# Designing a nanobody against a Microvirga DUF6894 protein

Our target is a DUF6894 family protein from Microvirga, and our binder is a nanobody.

The target sequence: MPQYNFVICNSRGRAKYPRSFDLPDIEAARHAALKIARVFTEVVPFWRGLPPEQKSDFVVEIVDEAGETTLTVPFRDVDELKP

The starting nanobody: QVQLQESGGGLEQPGGSLRLSCATSGVTGKILEPGWYRQAPGKQRELVATFIGEDLIWYADFVEGRFTISRDNAKNTVYLQMNGLRPEDTAVYYCHAEIYDSRTGRYEQYWGQGTQVTVSS

The predicted pose of the binder on its target:
């Protein structure tokens, strides 16, 4: 299975998830990125401490084994996930 | 009482290196989101690097891979290794952390007094 890395970032900074994921395709990787974003917005104190105007430009970048960003998933897309 | 004490600042040439340390004392609880901020004269304080999870680290984009945050939990100490220093890195660097206070039931914010980093042109 292809290996993917995930980077949470915005216009000011970034955090790379410390582990990679073996996922069957880019659609599975996008689903994982959405779950990462949802957890970040629900449980990470750093997020809760941000002013609202700084929350709108967060994305998850999906990075392949060659180090290339293959997809960028905006945090706003988490609404597509089921409850 | 909780205290954060920075050390390791100084004067460097462009391209040089410094290692900052922040020792935290007086802590009986968990230290959350230890990190580094900086403030240059006439500018607002800005985040440099911070832990936002056990192994998850947020870096500001201006760091550009030049700085590395690390910590030694046994010593309640956080470090900032600064390489490739530039004149625009000149600032007072502040250590910050959120530390749980069982008396208030909340995480409270703590700041060090700052350490000066000067990079000559």
């Amino acid at each position: 299975m292809p290996q993917y890395n995930f980077v949470i970032c915005n216009s000011r900074g970034r955090a790379k998830y410390p582990r990679s994921f073996d996922l069957p395709d880019i659609e599975a990787a996008r689903h994982a990125a959405l779950k990462i974003a949802r957890v970040f917005t629900e449980v990470v104190p750093f997020w809760r401490g941000l002013p609202p105007e700084q929350k709108s430009d967060f994305v998850v970048e999906i990075v392949d084994e060659a180090g290339e960003t293959t997809l960028t998933v905006p945090f706003r897309d988490v609404d597509e996930l089921k409850p | 009482q909780v205290q954060l004490q920075e050390s390791g600042g100084g004067l460097e040439q462009p391209g040089g290196s410094l290692r900052l340390s922040c020792a935290t004392s007086g802590v009986t609880g968990k230290i959350l989101e230890p990190g580094w901020y900086r403030q240059a004269p006439g500018k607002q304080r800005e985040l440099v690097a911070t832990f936002i999870g056990e192994d998850l680290i947020w870096y500001a984009d201006f760091v550009e891979g030049r700085f590395t945050i690390s910590r030694d939990n046994a010593k309640n100490t956080v470090y900032l290794q600064m390489n490739g220093l530039r004149p625009e890195d000149t600032a007072v660097y502040y250590c910050h952390a959120e530390i749980y206070d069982s008396r208030t039931g909340r995480y409270e914010q703590y700041w060090g007094q700052g350490t000066q980093v000067t990079v000559s042109s």

The site has two neighbouring parts: a stretch of strand and loop from target Ile8 to Pro18, and a hydrophobic, largely helical patch carrying target Phe40, Pro45 and Phe46. Numbering runs sequentially along each chain, not by an antibody scheme.

At the start, the nanobody's Trp58, in CDR2, touches both parts, and its Ile52 and Glu33 meet the patch. Its Tyr59 and Asp61 form backbone hydrogen bonds with target Arg14 and Arg12, respectively.

Every structure and outcome here is computed, with binding judged from modelled interfaces and never measured. Each design mutates the best nanobody so far, which we call the reference.

## Glu33→Phe + Ile52→Met + Trp58→Ile

Predicted binding is sharply reduced, and we keep the starting reference. The model cannot place this design reliably. Trp58 normally lies against target Ile8–Asn10, Gly13–Ala15, Phe46 and Phe58, a surface that isoleucine probably cannot span. However, both other mutations also alter contacts with target Phe46.

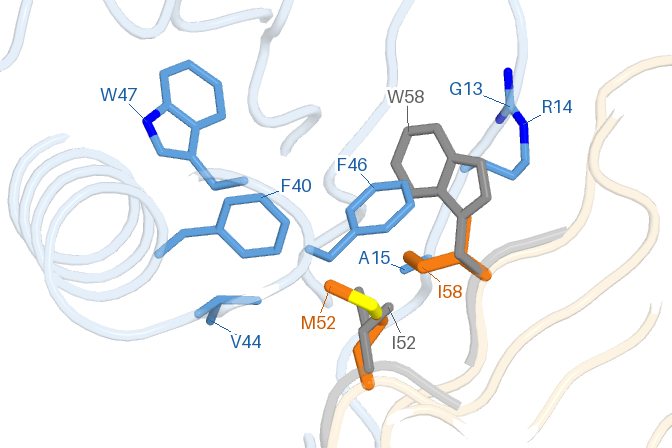
Trp58→Ile and Ile52→Met are overlaid on the reference pose near target Ala15, Phe40 and Phe46, with old side chains gray, new ones orange and target residues blue. Throughout, dashed lines are the polar contacts of just the one model drawn; the text counts only contacts that most of the models share.

## Leu32→Ala + Glu33→Gln + Gly53→Ser

The modelled interface improves, and this design becomes the reference. Like the glutamate, Gln33 rests against target Pro45 and Phe46 and hydrogen-bonds to the Phe46 backbone. A neutral amide may suit that nonpolar patch better than a charge. Binder positions 32 and 53 make no lasting contact before or after, though indirect effects remain possible.

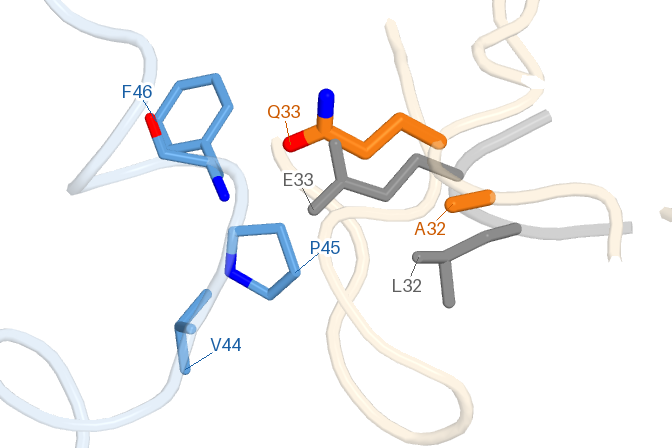
Glu33→Gln and Leu32→Ala appear beside target Val44, Pro45 and Phe46.

## Gln33→Thr + Glu54→Asp + Gln109→Asp

This design scores below the reference and is dropped. Thr33 still touches target Phe46 but loses the hydrogen bond and the contact with target Pro45, perhaps because it is shorter. Neither new aspartate engages the target, and a new salt bridge from binder Asp55 to target Arg19 apparently fails to compensate.

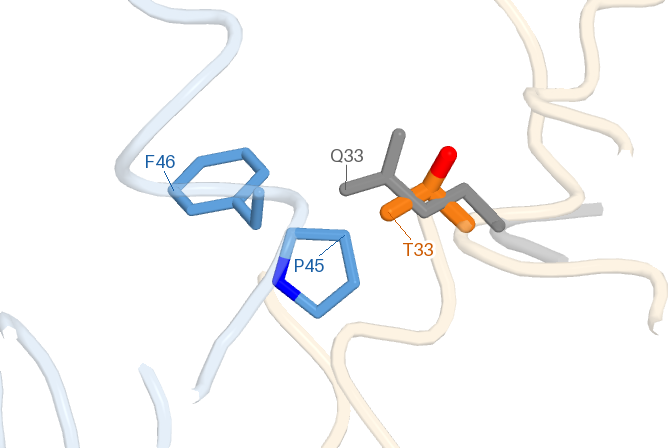
Gln33→Thr is shown with target Pro45 and Phe46.

## Ile52→Lys + Asp55→Asn + Ile57→Leu

By the model, this nanobody is far less likely to bind, and it finds no dependable pose. Ile52 sits against target Phe40 and Phe46, where a lysine's charge is plausibly unwelcome. Asp55 touches target Pro18 and Ile57 only grazes the target, but their mutations could contribute. The reference stays.

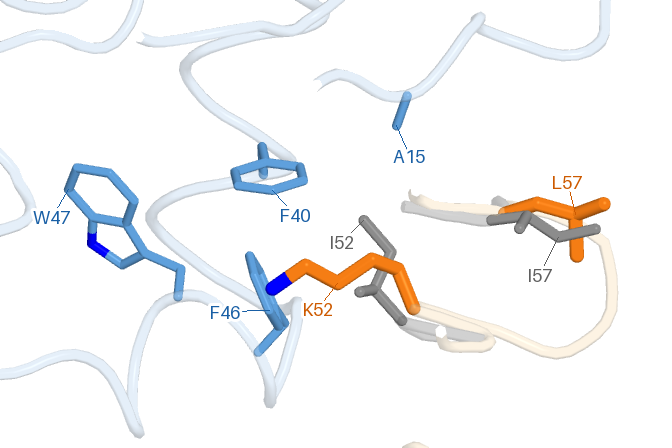
Ile52→Lys and Ile57→Leu are superimposed on the reference pose near target Ala15, Phe40 and Phe46.

## Glu98→Lys + Gln109→Asp

Predicted binding is improved, so we carry both mutations forward. The contacts do not tell us why, since neither CDR3 position holds steady contact before or after. In fact, binder Gln33 loses touch with target Pro45, while binder Asp61 loses its contact with target Gly13 and its salt bridge to target Arg14.

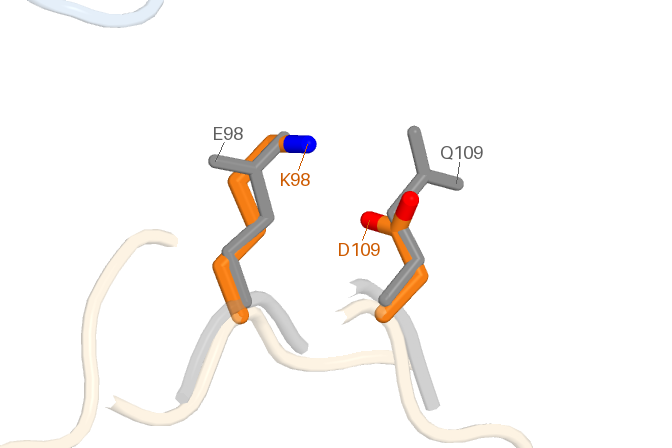
Glu98→Lys and Gln109→Asp are shown, with no target residue close enough to draw.

## Lys30→Arg + Glu108→Tyr

This pair is predicted to be tolerated, with no clear gain, and the reference stands. Neither position, in CDR1 and CDR3 respectively, engages the target with its old or new side chain.

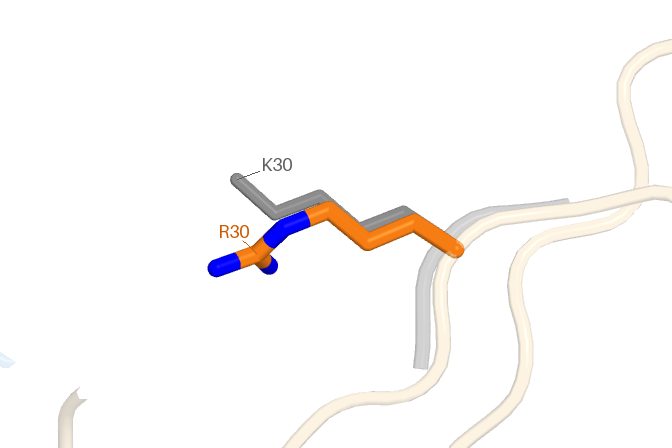
Lys30→Arg appears without any target residue in drawing range.

## Thr104→Leu + Gly105→Arg + Glu108→Tyr

Predicted binding is essentially unchanged, so we keep the reference. These CDR3 positions have no persistent target contact in either design, which may be why they accept such different sizes and charges.

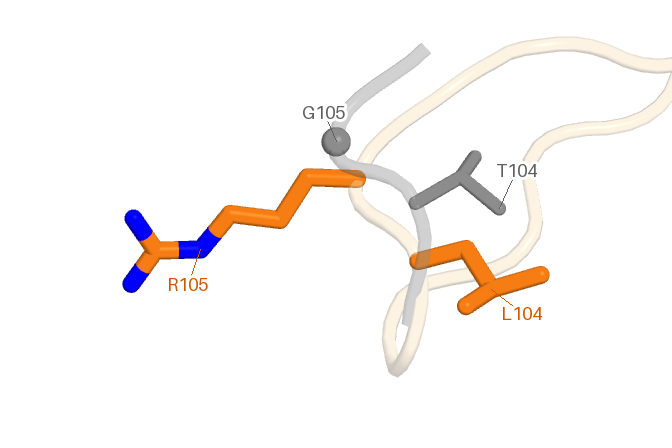
Thr104→Leu and Gly105→Arg are shown with no target residue nearby.

## Lys30→Arg + Pro34→Leu + Gly105→Arg

This design is more likely to bind, by the model, and takes over as the reference. None of the mutated residues makes steady contact. Instead, binder Ala32 and Tyr107 now settle against target Pro45, while binder Gln33 gives up its hydrogen bond.

Both arginines have appeared in neutral combinations, so it is tempting to think that removing the proline lets CDR1 rearrange. But no design tests Pro34→Leu alone.

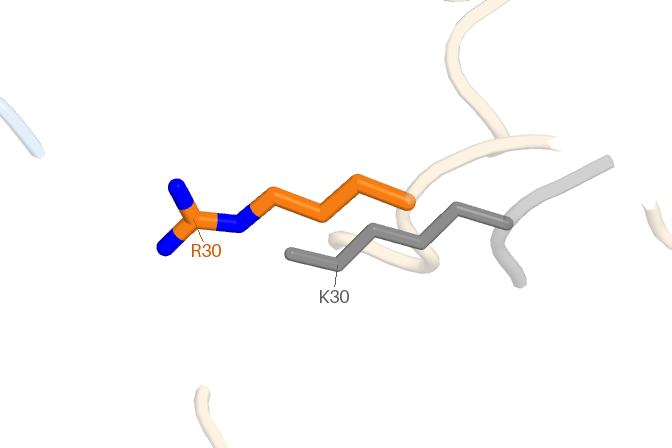
Lys30→Arg is drawn with no target residue close enough to include.

## Gln33→Phe + Leu56→Tyr + Lys98→Leu

The combination is predicted to be severely damaging, gives no trustworthy pose, and is discarded. In the reference, Gln33 meets target Phe46, Leu56 lies against target Ala15 and Phe40, and Lys98 just brushes target Pro45. Aromatic rings at binder positions 33 and 56 may crowd these contacts.

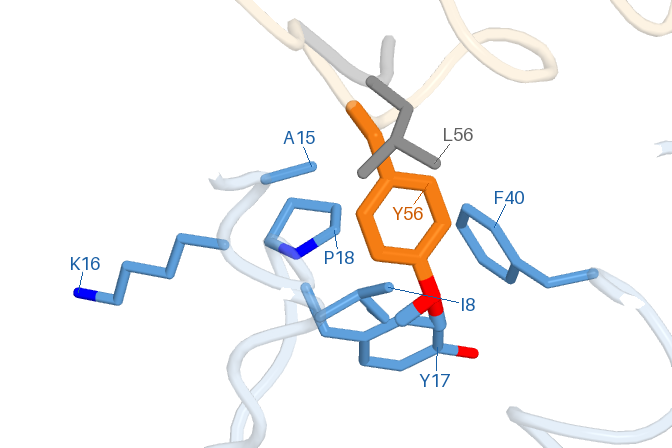
Leu56→Tyr is shown among target Ala15, Tyr17, Pro18 and Phe40.

## Gln33→Thr + Leu34→Ile + Lys98→Ala

The modelled interface deteriorates, and the reference holds. Thr33 keeps the contact with target Phe46, position 34 still makes none, and Ala98 loses the lysine's faint touch on target Pro45. Such small contact changes do little to explain the decline.

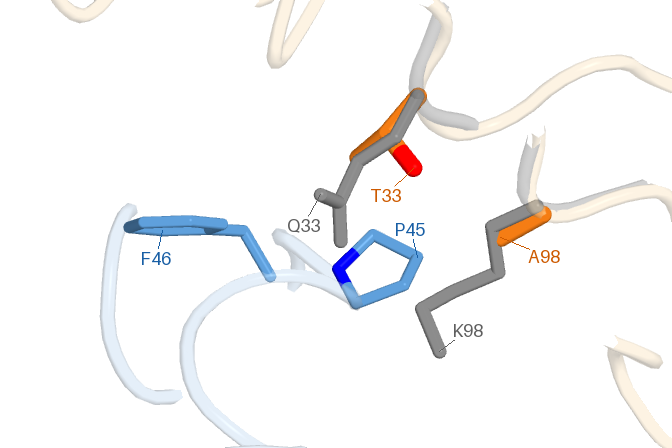
Gln33→Thr and Lys98→Ala appear near target Pro45 and Phe46.

## Asp55→Ile + Trp58→Thr + Tyr59→Asn

This design scores far below the reference, with no reliable placement, and we set it aside. Threonine offers little of Trp58's broad packing surface, a likely cause. The other mutations could disturb Asp55's contact with target Pro18 or Tyr59's hydrogen bond to target Arg14, although that bond uses only backbone atoms.

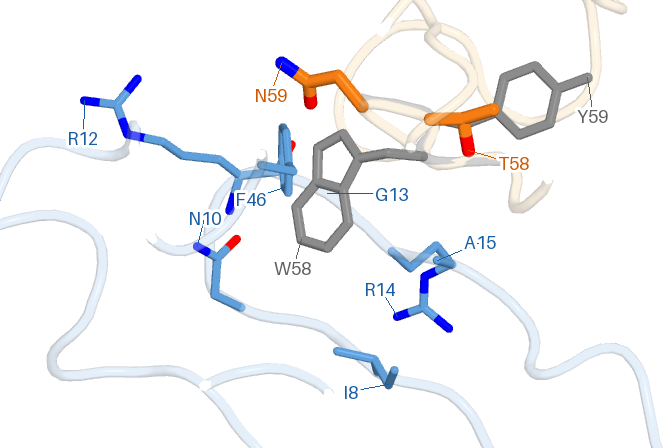
Trp58→Thr and Tyr59→Asn are laid onto the reference pose near target Arg14, Ala15 and Phe46.

## Leu56→Tyr + Trp58→Gln + Tyr107→Val

Predicted binding is greatly reduced, so the reference remains. Here the nanobody adopts a different pose. Gln58 merely skims target Glu61, Tyr56 lies on target Asn10 and Val59, and Val107 meets target Ile26 and Leu71. These new contacts apparently make a poor exchange for the original packing.

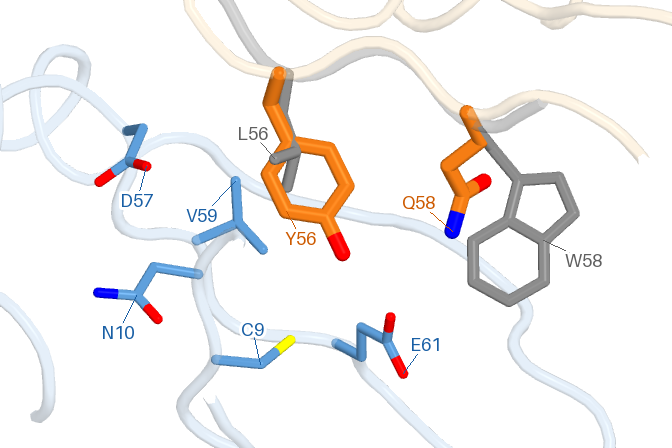
Trp58→Gln and Leu56→Tyr are shown near target Asn10, Val59 and Glu61, with the old binder laid onto the new pose.

## Thr50→Val + Leu56→Tyr + Tyr107→His

The model finds this design much less likely to bind and cannot settle on a pose, so we drop it. Thr50 only grazes target Phe46, whereas Leu56 and Tyr107 make firmer contacts. Tyrosine may fit poorly beside target Ala15 and Phe40, and histidine offers target Pro45 a smaller, more polar ring.

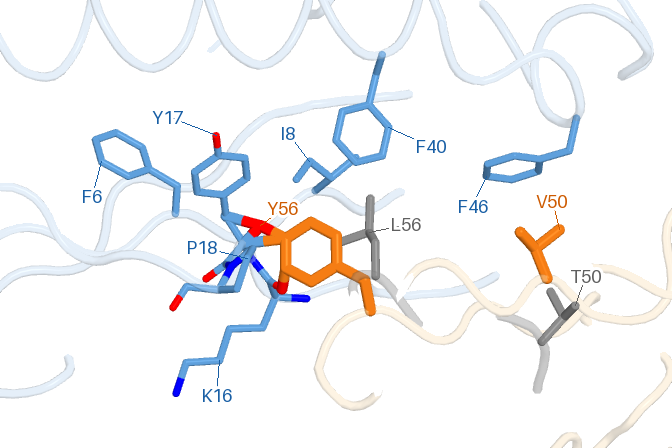
Leu56→Tyr and Thr50→Val appear with target Ile8, Pro18, Phe40 and Phe46.

## Ile52→Arg + Leu56→Asp + Tyr107→Arg

These mutations are predicted to be highly damaging, leave the pose uncertain, and are not kept. Each puts a charge where an uncharged side chain meets nonpolar surface, on target Ala15, Phe40, Pro45 or Phe46. The cost of stripping water from those charges is a reasonable explanation.

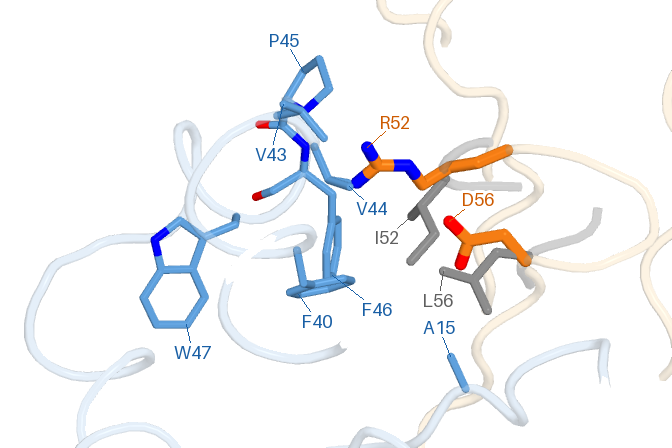
Ile52→Arg and Leu56→Asp are overlaid on the reference pose beside target Ala15, Phe40 and Phe46.

## Gln33→Thr + Ser53→Gly + Thr104→Tyr

The modelled interface deteriorates markedly, and we stay with the reference. Yet Thr33 still touches target Phe46, positions 53 and 104 remain without steady contact, and binder Ile52 even gains target Val44. The contacts leave this large loss unexplained.

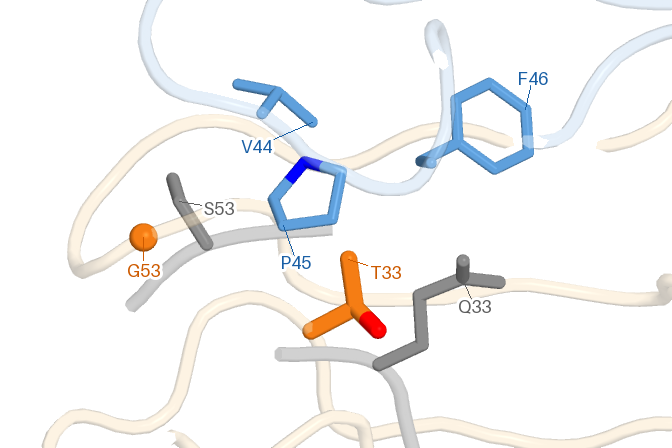
Gln33→Thr and Ser53→Gly are shown near target Val44, Pro45 and Phe46.

## Leu56→Ile + Ile57→Phe + Trp58→Asp

Predicted binding is drastically reduced, no credible pose emerges, and the reference is retained. Aspartate puts a small, charged group where Trp58 covers target Ile8, Phe46 and Phe58. That seems the likeliest problem, though reshaping Leu56 and enlarging the lightly engaged Ile57 may add to it.

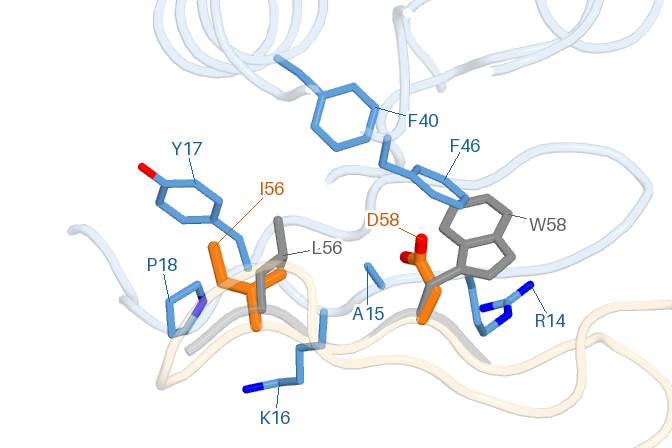
Trp58→Asp and Leu56→Ile are superimposed on the reference pose near target Ala15, Phe40 and Phe46.

## Leu56→Gly + Trp58→Tyr + Tyr107→Phe

This design also falls far below the reference in the model, lacks a convincing pose, and is rejected. Positions 58 and 107 stay aromatic, but tyrosine is smaller than tryptophan, and glycine leaves no side chain for target Ala15 and Phe40. We cannot tell whether either aromatic swap would be tolerated alone.

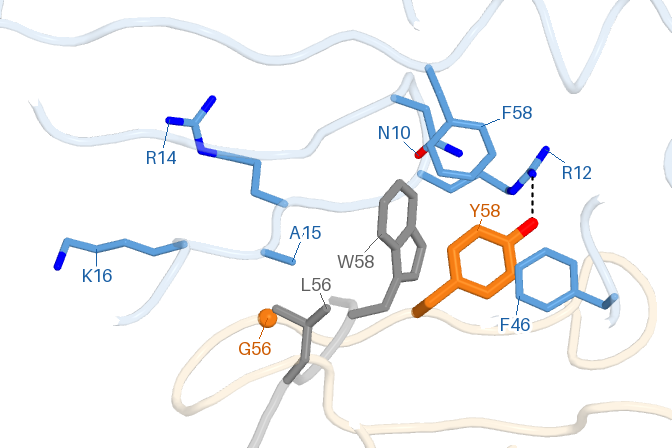
Trp58→Tyr and Leu56→Gly appear among target Asn10, Ala15, Phe46 and Phe58.

## Ile52→Ala + Leu56→Ser + Tyr107→Asp

By the model, binding becomes far less likely, with no well-defined pose, and the reference stands. Alanine and serine both withdraw hydrophobic bulk from target Phe40, while aspartate replaces the ring on target Pro45. Lost packing probably accounts for the result.

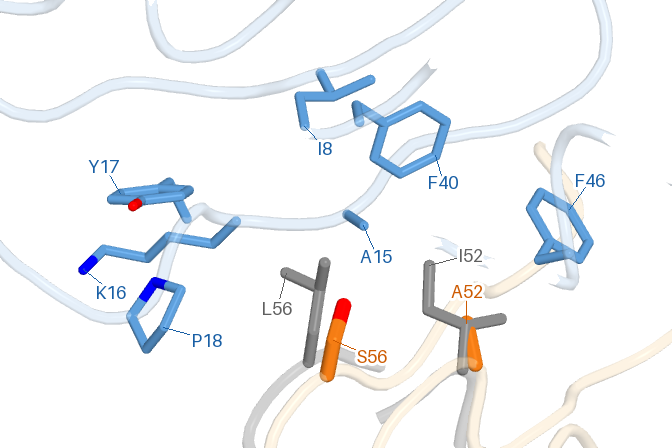
Ile52→Ala and Leu56→Ser are shown with target Ala15, Phe40 and Phe46.

## The resulting nanobody

Our best design carries Lys30→Arg + Leu32→Ala + Glu33→Gln + Pro34→Leu + Gly53→Ser + Glu98→Lys + Gly105→Arg + Gln109→Asp. It scores far above the start, with a confidently modelled interface in which the salt bridge from binder Asp61 to target Arg14 is present again.

Its sequence: QVQLQESGGGLEQPGGSLRLSCATSGVTGRIAQLGWYRQAPGKQRELVATFISEDLIWYADFVEGRFTISRDNAKNTVYLQMNGLRPEDTAVYYCHAKIYDSRTRRYEDYWGQGTQVTVSS

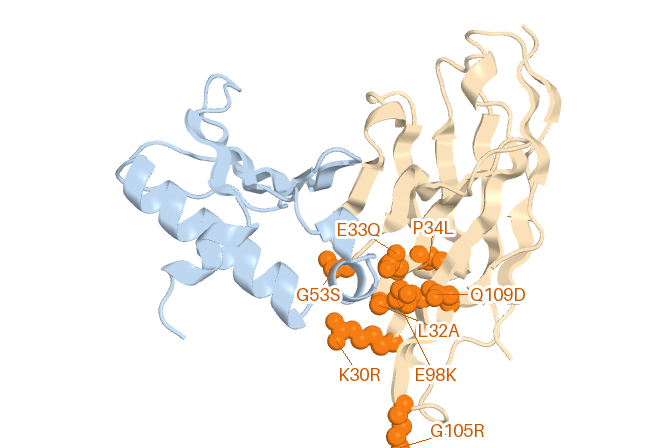
The whole final complex shows the target in pale blue and the binder in pale orange, with side chains that differ from the start as orange spheres.

## What this target wants

The predictions favor preserving the nanobody's hydrophobic CDR2 core: the broad ring of Trp58 across the target's strand and Phe46, Ile52 against target Phe40 and Phe46, and Leu56 against target Ala15 and Phe40. Every design that alters this core fares far worse in the model, though always with several mutations at once.

Around the core, they favor binder Leu47 and Gln33 on target Phe46, and a small Ala32 and aromatic Tyr107 on target Pro45. Binder Asp55 rests on target Pro18, while Tyr59 and an acidic Asp61 hold the Arg12–Arg14 stretch of the target through backbone hydrogen bonds and the salt bridge.

The predictions argue against charges on the nonpolar patch, shrinking the core side chains, tyrosine at binder position 56, and threonine or phenylalanine at 33. The modelled gains come instead from combinations at the rim of the interface and beyond it, with the core left intact.